This site on the DUF1569 domain-containing protein from Leptonema illini poses a problem of mixed chemistry. A binder has to cover a broad spread of aromatic and aliphatic side chains while also accommodating a polar cluster of histidines. All structures and outcomes here come from computation, with no experimental measurement behind them.

Target sequence: MKERRELSFSDYSEVIKEIETLHGQGYRRGGRWTLSQVCRHLSFYFRGSLEGFGFQLPWIVRVTIGRWALNEALKTGTKKPDGGTVKQSLYEPEPDDRAAVDECIELLKRLQKHRGPLYPSALFGDLTIEQWKRVHLNHAAHHLGFLLRP

Starting minibinder, 72 residues: GASPERFMEDVRAAKSLADVYRAAAKYLREMLQDKKDEYARTGDPNVKIEIEKLHLMIAMVMESLEMELAKQ

Predicted starting complex, target first:
Amino acid sequence: MKERRELSFSDYSEVIKEIETLHGQGYRRGGRWTLSQVCRHLSFYFRGSLEGFGFQLPWIVRVTIGRWALNEALKTGTKKPDGGTVKQSLYEPEPDDRAAVDECIELLKRLQKHRGPLYPSALFGDLTIEQWKRVHLNHAAHHLGFLLRP
Amino acid sequence: GASPERFMEDVRAAKSLADVYRAAAKYLREMLQDKKDEYARTGDPNVKIEIEKLHLMIAMVMESLEMELAKQ
Repeated sequence: MKERRELSFSDYSEVIKEIETLHGQGYRRGGRWTLSQVCRHLSFYFRGSLEGFGFQLPWIVRVTIGRWALNEALKTGTKKPDGGTVKQSLYEPEPDDRAAVDECIELLKRLQKHRGPLYPSALFGDLTIEQWKRVHLNHAAHHLGFLLRP
Repeated sequence: GASPERFMEDVRAAKSLADVYRAAAKYLREMLQDKKDEYARTGDPNVKIEIEKLHLMIAMVMESLEMELAKQ
């Protein structure tokens, strides 16, 4: 059974601080992933928004998903994520992979400083910088939530 | 083969965002099979790249589905 805490982030600096705390003080795994695996997974999405994913879902799928996501936001808001199944999650890096943690923090700093539009979401299509921020923060809160303070 | 018409039928029947993600995953898997069949015929490395991209797309959709189901 997975164990998770509820996290909520208002900005990218809060995500950086949480990663730094988990890295420096240690943590107990509530799920299958280490901090490095979480960081590598999040970095894929952060880098994709900054530089492009190199692919998009078929247009008919993207517009359909976008329409439904907007309807949910108008009624109930977006939700807490429960887990990831991206292929990076199957990668088993070294338990102490500082390069993955450092890269994730650097990408978060880039997002924090970024001005102007980001690249389209592979799933949702065009997002504003504010919509991307909410997506990224919710995604980070979900995955970091499986890493429990000692 | 992949059918945009079948995808839209599934979307019209959808009751939730989770159902839309399920329809998307089904459609992408049909596309994946079509590309695998093409690669088997041609050996074209560009088709292999498209297969890899489809695997990533399916993984992203499946993560989104799992996230949506967790809202219960």

The binder's first two helices lay along a largely hydrophobic stretch of the target from Leu57 to Glu72, while its third reached from the target's Phe55 to the histidines. Each variant was made from, and compared with, the working design, meaning the best one up to that point.

## Positions 64 and 68

Changing serine 64 to glutamine and glutamate 68 to asparagine was expected to help, and both mutations were kept. On helix 3, Ser64 had only grazed the target's Leu123, whereas the longer glutamine rested against it. Asn68 replaced a likely repulsion from the target's Glu72 with a hydrogen bond. Either change could have supplied the gain.

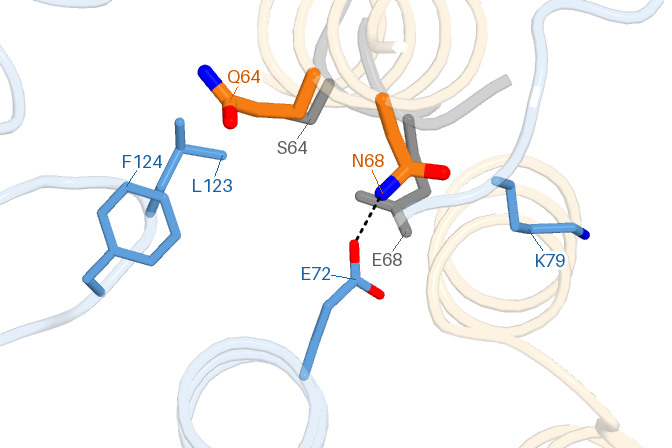
Serine 64 to glutamine and glutamate 68 to asparagine, with old side chains gray, new ones orange, and target Glu72, Lys79, Leu123 and Phe124 blue. In every panel, a dashed line is a polar contact in that particular model; the text follows the consensus of the predictions, so the two can differ.

## Position 63

Glutamate 63 to aspartate ranked better and joined the working design. Both acids on helix 3 hydrogen-bonded to the target's His41, Tyr45, His139 and His143. Aspartate may have held that network with less flexibility to lose, although other contacts shifted too, and the binder's Asn68 gave up its new hydrogen bond.

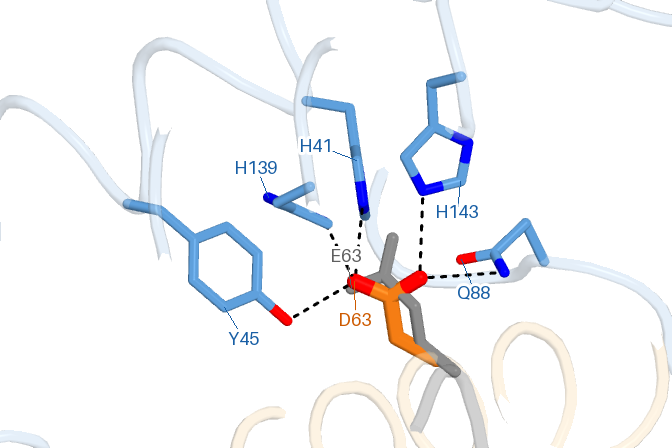
Glutamate 63 to aspartate, with target His41, Tyr45, His139 and His143.

## Positions 57 and 60

Methionine 57 to tryptophan, together with methionine 60 to phenylalanine, ranked far worse and was dropped. Trp57 added contact with the target's Pro58 and a hydrogen bond to its Gln56 backbone, and Phe60 kept the methionine's partners. Nearby on helix 3, however, Lys53 and Leu56 lost the target's Phe55 and Phe44, respectively. The added bulk may have disturbed the helix's fit, but neither mutation could be blamed alone.

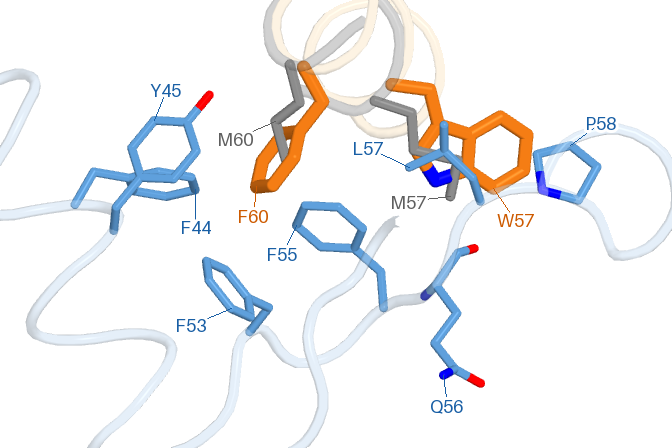
Methionine 57 to tryptophan and methionine 60 to phenylalanine, with target Phe44, Tyr45, Phe55, Gln56 and Pro58.

## Position 72

Glutamine 72 to arginine was predicted to be tolerated, with no gain, so glutamine stayed. This C-terminal residue exchanged a backbone hydrogen bond with the target's Lys80 for contact with its Pro81. The new positive charge found no salt bridge.

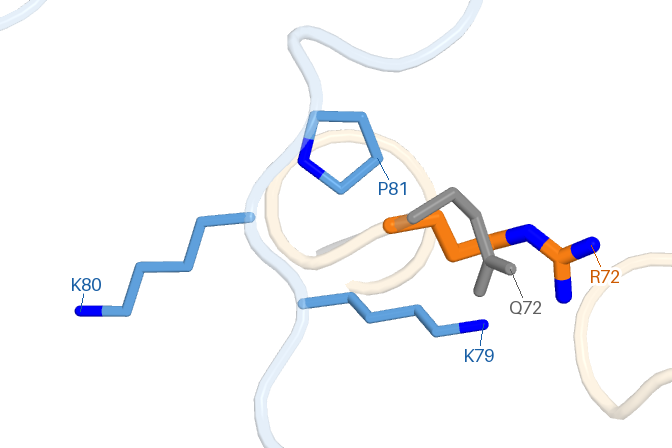
Glutamine 72 to arginine, beside target Lys79, Lys80 and Pro81.

## Position 27

Mutating tyrosine 27 to methionine left the ranking about level, and tyrosine was retained. From helix 2, the ring had leaned on the target's Ile60 and Val61, which methionine hardly reached. New contacts elsewhere, including binder Val11 and Val20 against target Trp68, may have compensated.

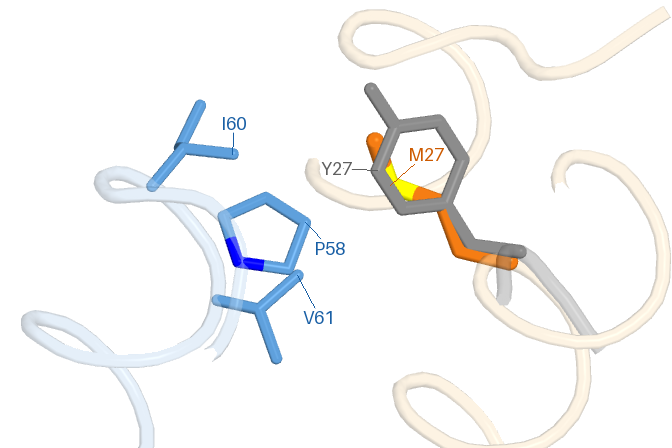
Tyrosine 27 to methionine, with target Pro58, Ile60 and Val61.

## Position 7

Phenylalanine 7 to tyrosine was predicted to be advantageous and was carried forward. The helix 1 ring still covered the target's Ile60, Val61 and Thr64, and now also hydrogen-bonded to that threonine. Adding a polar bond while preserving the hydrophobic contact probably explained the gain, which came despite a lost salt bridge between binder Glu66 and target Lys2.

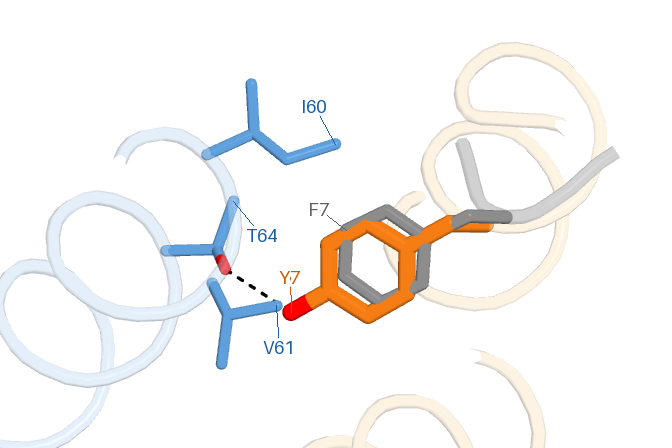
Phenylalanine 7 to tyrosine, with target Ile60, Val61 and Thr64.

## Position 16

Serine 16 to methionine ranked about the same and was not adopted. In the loop before helix 2, either side chain only brushed the target's Trp68, so the extra hydrophobic length found little to cover.

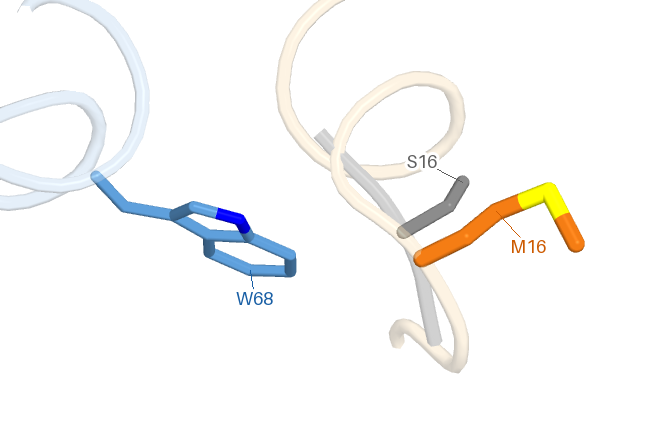
Serine 16 to methionine, near target Trp68.

## Position 60

Changing methionine 60 to tyrosine was expected neither to help nor to hurt, and methionine remained. On the target, tyrosine kept Tyr45, Phe53 and Ala122, traded Phe55 for Leu123, and hydrogen-bonded to Ser121. An aromatic ring could evidently fit here, which cast some suspicion on Trp57, or on the combination, in the earlier double mutation.

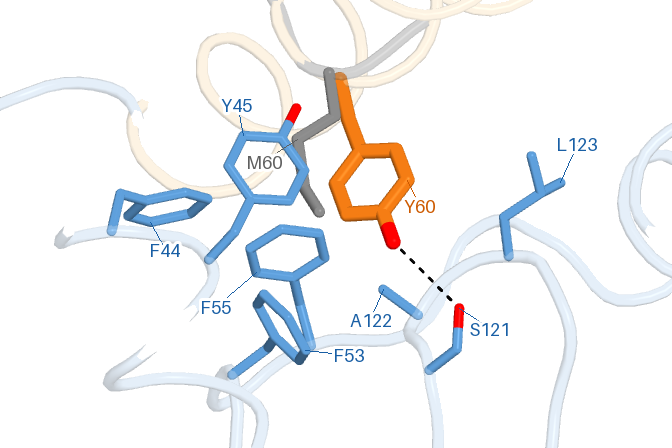
Methionine 60 to tyrosine, among target Tyr45, Phe53, Phe55, Ser121, Ala122 and Leu123.

## Position 56

Leucine 56 to threonine was predicted to be tolerated, though it was not taken up. The smaller helix 3 residue still met the target's Phe44 and Phe55, suggesting that leucine's full bulk was unnecessary.

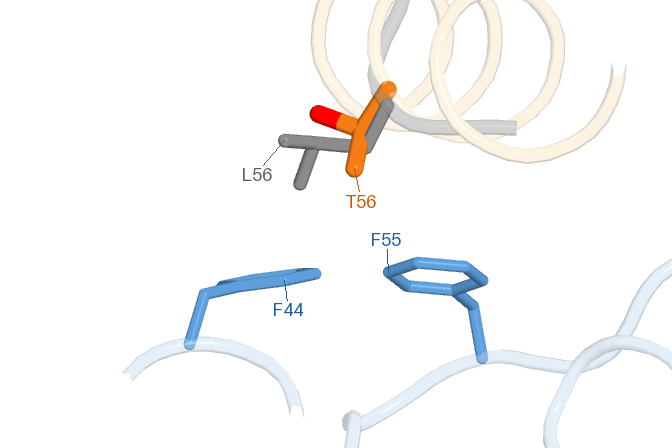
Leucine 56 to threonine, with target Phe44 and Phe55.

## Position 63 again

Aspartate 63 to proline was predicted to be severely damaging, so aspartate stayed. Proline touched the target's His41 but made none of the hydrogen bonds to the histidines or Tyr45. Leaving those groups without their partner probably cost a great deal, and proline, lacking a backbone NH, may also have strained helix 3.

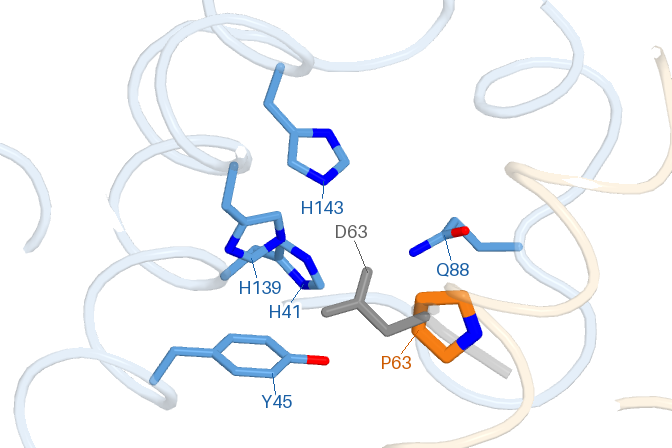
Aspartate 63 to proline, with target His41, Tyr45, His139 and His143.

## Position 60 again

With methionine 60 changed to arginine, the variant ranked far worse and was discarded. Arginine hydrogen-bonded to the target's His139 and reached its Leu123, but abandoned its Phe53, Phe55 and Ala122. The binder's Asp63 also lost its bond to target Tyr45. A positive charge seemed poorly suited to this hydrophobic patch and may have upset the neighboring polar network.

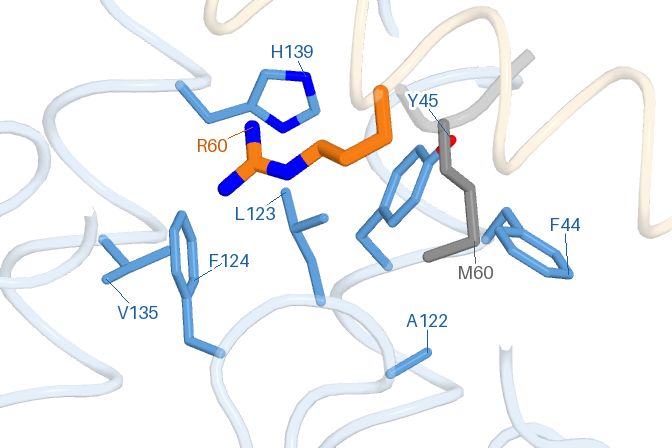
Methionine 60 to arginine, with target Tyr45, Ala122, Leu123 and His139.

## Position 16 again

Serine 16 to phenylalanine was expected to hurt and was rejected. Serine had lightly touched the target's Trp68, while the ring found no lasting partner. Meanwhile, the binder's Tyr7 left target Ile60 and Val61 for Lys80 and Pro81 and lost its hydrogen bond. Since methionine had been tolerated, the rigid ring may have altered the loop and repositioned helix 1.

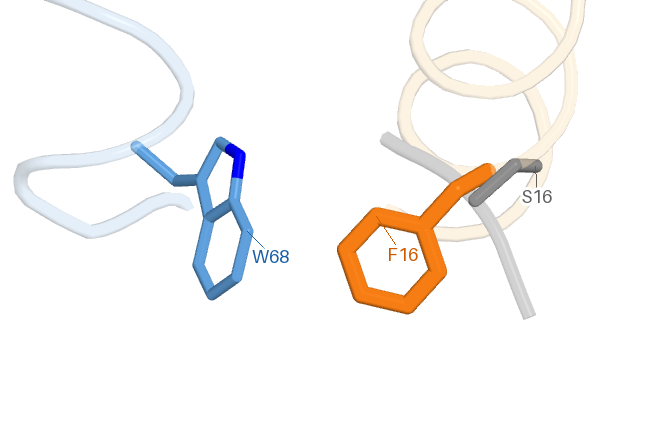
Serine 16 to phenylalanine, with target Trp68.

## Positions 53 and 67

Pairing lysine 53 to leucine with methionine 67 to histidine ranked worse, and neither helix 3 mutation was kept. Leucine met the target's Phe55 as lysine had. His67 stayed against the target's Asn138 and His142 and bonded to the Asn138 backbone, but lost methionine's contact with His139. That loss may have mattered, though the two effects could not be separated.

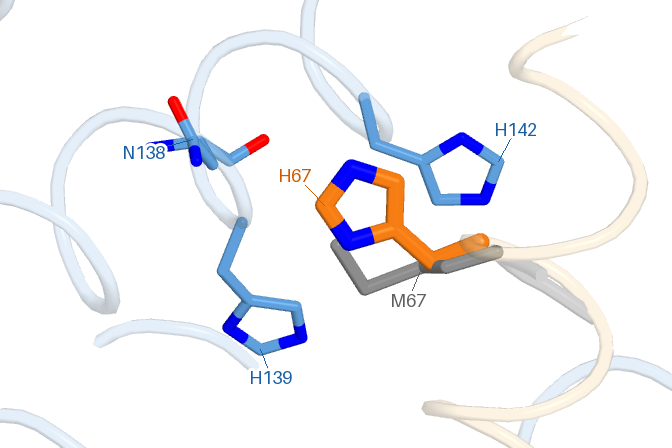
Methionine 67 to histidine, with target Asn138, His139 and His142.

## Positions 64 and 66

Glutamine 64 to alanine plus glutamate 66 to aspartate made little difference to the ranking, leaving the working design unchanged. Alanine surrendered most of glutamine's contact with the target's Leu123 and Phe124. Further along helix 3, Asp66 kept the hydrogen bond to target His142 but no longer lay against it. The contacts did not clearly explain why these losses were tolerated.

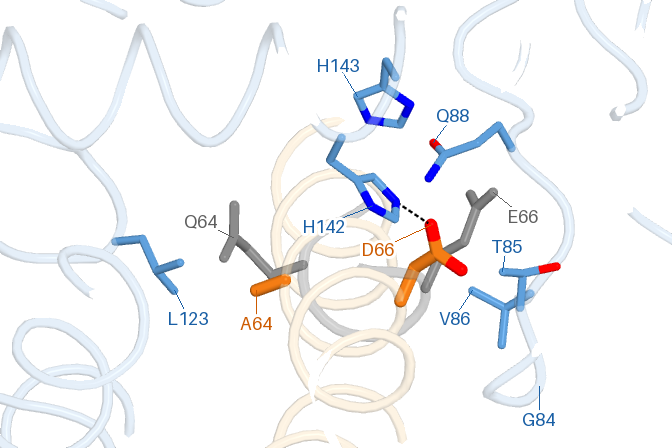
Glutamine 64 to alanine and glutamate 66 to aspartate, with target residues including Leu123, His142 and His143.

## Positions 7 and 60

Tyrosine 7 to asparagine combined with methionine 60 to isoleucine was predicted to be damaging and was set aside. Asn7 made no stable contact where tyrosine had covered the target's Ile60, Val61 and Thor64. The binder's new isoleucine exchanged target Phe53 and Ala122 for Phe44 and Leu123. Losing the ring was a plausible cause, but the branched side chain at 60 could have contributed.

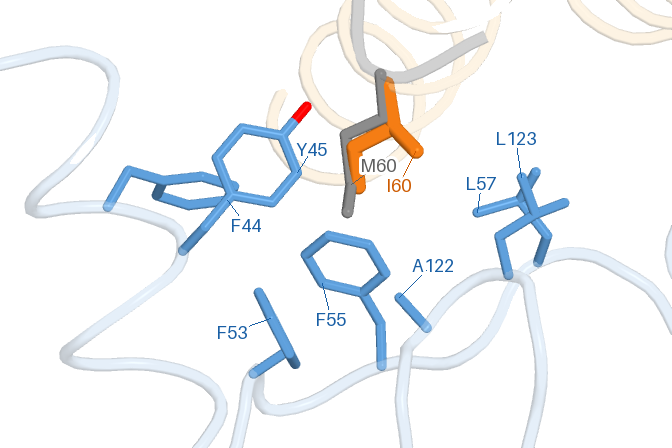
Methionine 60 to isoleucine, among target Phe44, Tyr45, Phe53, Phe55, Ala122 and Leu123.

## Positions 4 and 7

Proline 4 to valine together with tyrosine 7 to serine was expected to hurt badly, and both were dropped. Pro4 had only skimmed the target's Ile60, and neither new residue held any contact. The binder's Met8 also came away from target Thr64. Helix 1 appeared to have lost much of its grip, although removing proline might have had its own structural cost.

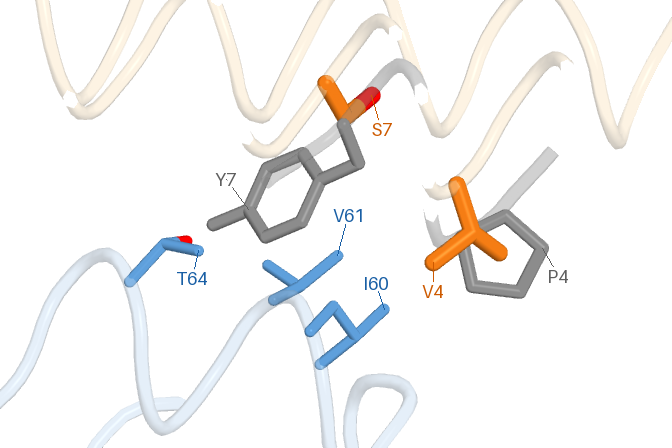
Proline 4 to valine and tyrosine 7 to serine, with target Ile60, Val61 and Thr64.

## Position 21

Tyrosine 21 to glutamate ranked about level and was not retained. The helix 2 ring had rested on the target's Ile65, whereas glutamate made only glancing contact there and at Ala69. This position may have been exposed enough for the charge to remain in water.

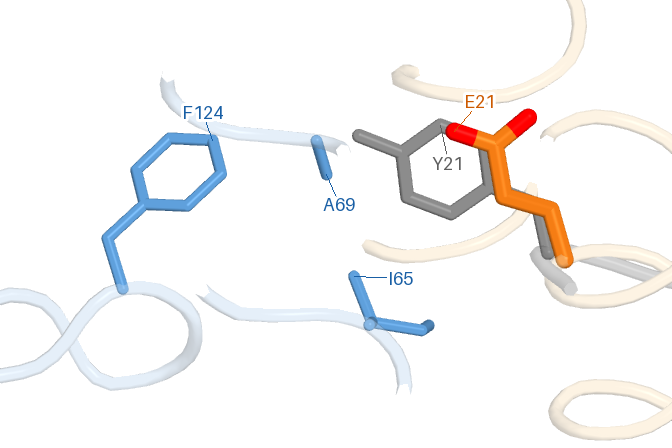
Tyrosine 21 to glutamate, with target Ile65, Ala69 and Phe124.

## The resulting design

Best design overall: GASPERYMEDVRAAKSLADVYRAAAKYLREMLQDKKDEYARTGDPNVKIEIEKLHLMIAMVMDQLEMNLAKQ

It carried phenylalanine 7 to tyrosine, glutamate 63 to aspartate, serine 64 to glutamine and glutamate 68 to asparagine. It ranked far better than the start, and its interface was predicted with confidence.

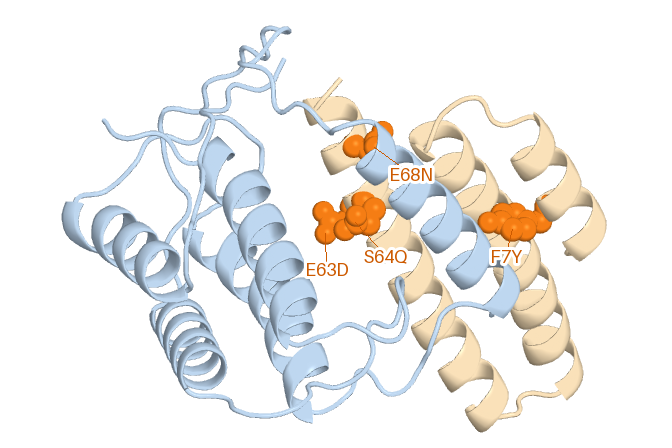
The final complex, with the target pale blue, the binder pale orange, and side chains that differ from the start as orange spheres.

## What this target wants

The predictions favored a short acid at binder position 63, facing the target's His41, Tyr45, His139 and His143. At position 7 they favored tyrosine, which combined a ring over the target's Ile60 and Val61 with a hydrogen bond to its Thr64. Binder position 60 suited a sizable uncharged side chain, with methionine and tyrosine about equal. Gln64 and a neutral Asn68 were favored as a pair, although alanine at 64 was tolerated alongside Asp66. Positions 21, 27, 56 and 72 each accepted the replacement tried.

The predictions argued against proline at 63, arginine at 60 and phenylalanine at 16. Paired mutations also suggested caution about shrinking residue 7, putting rings at both 57 and 60, or combining Leu53 with His67. An extra hydrogen bond was not enough by itself, so the safer bet is to add one only where the surrounding hydrophobic packing survives.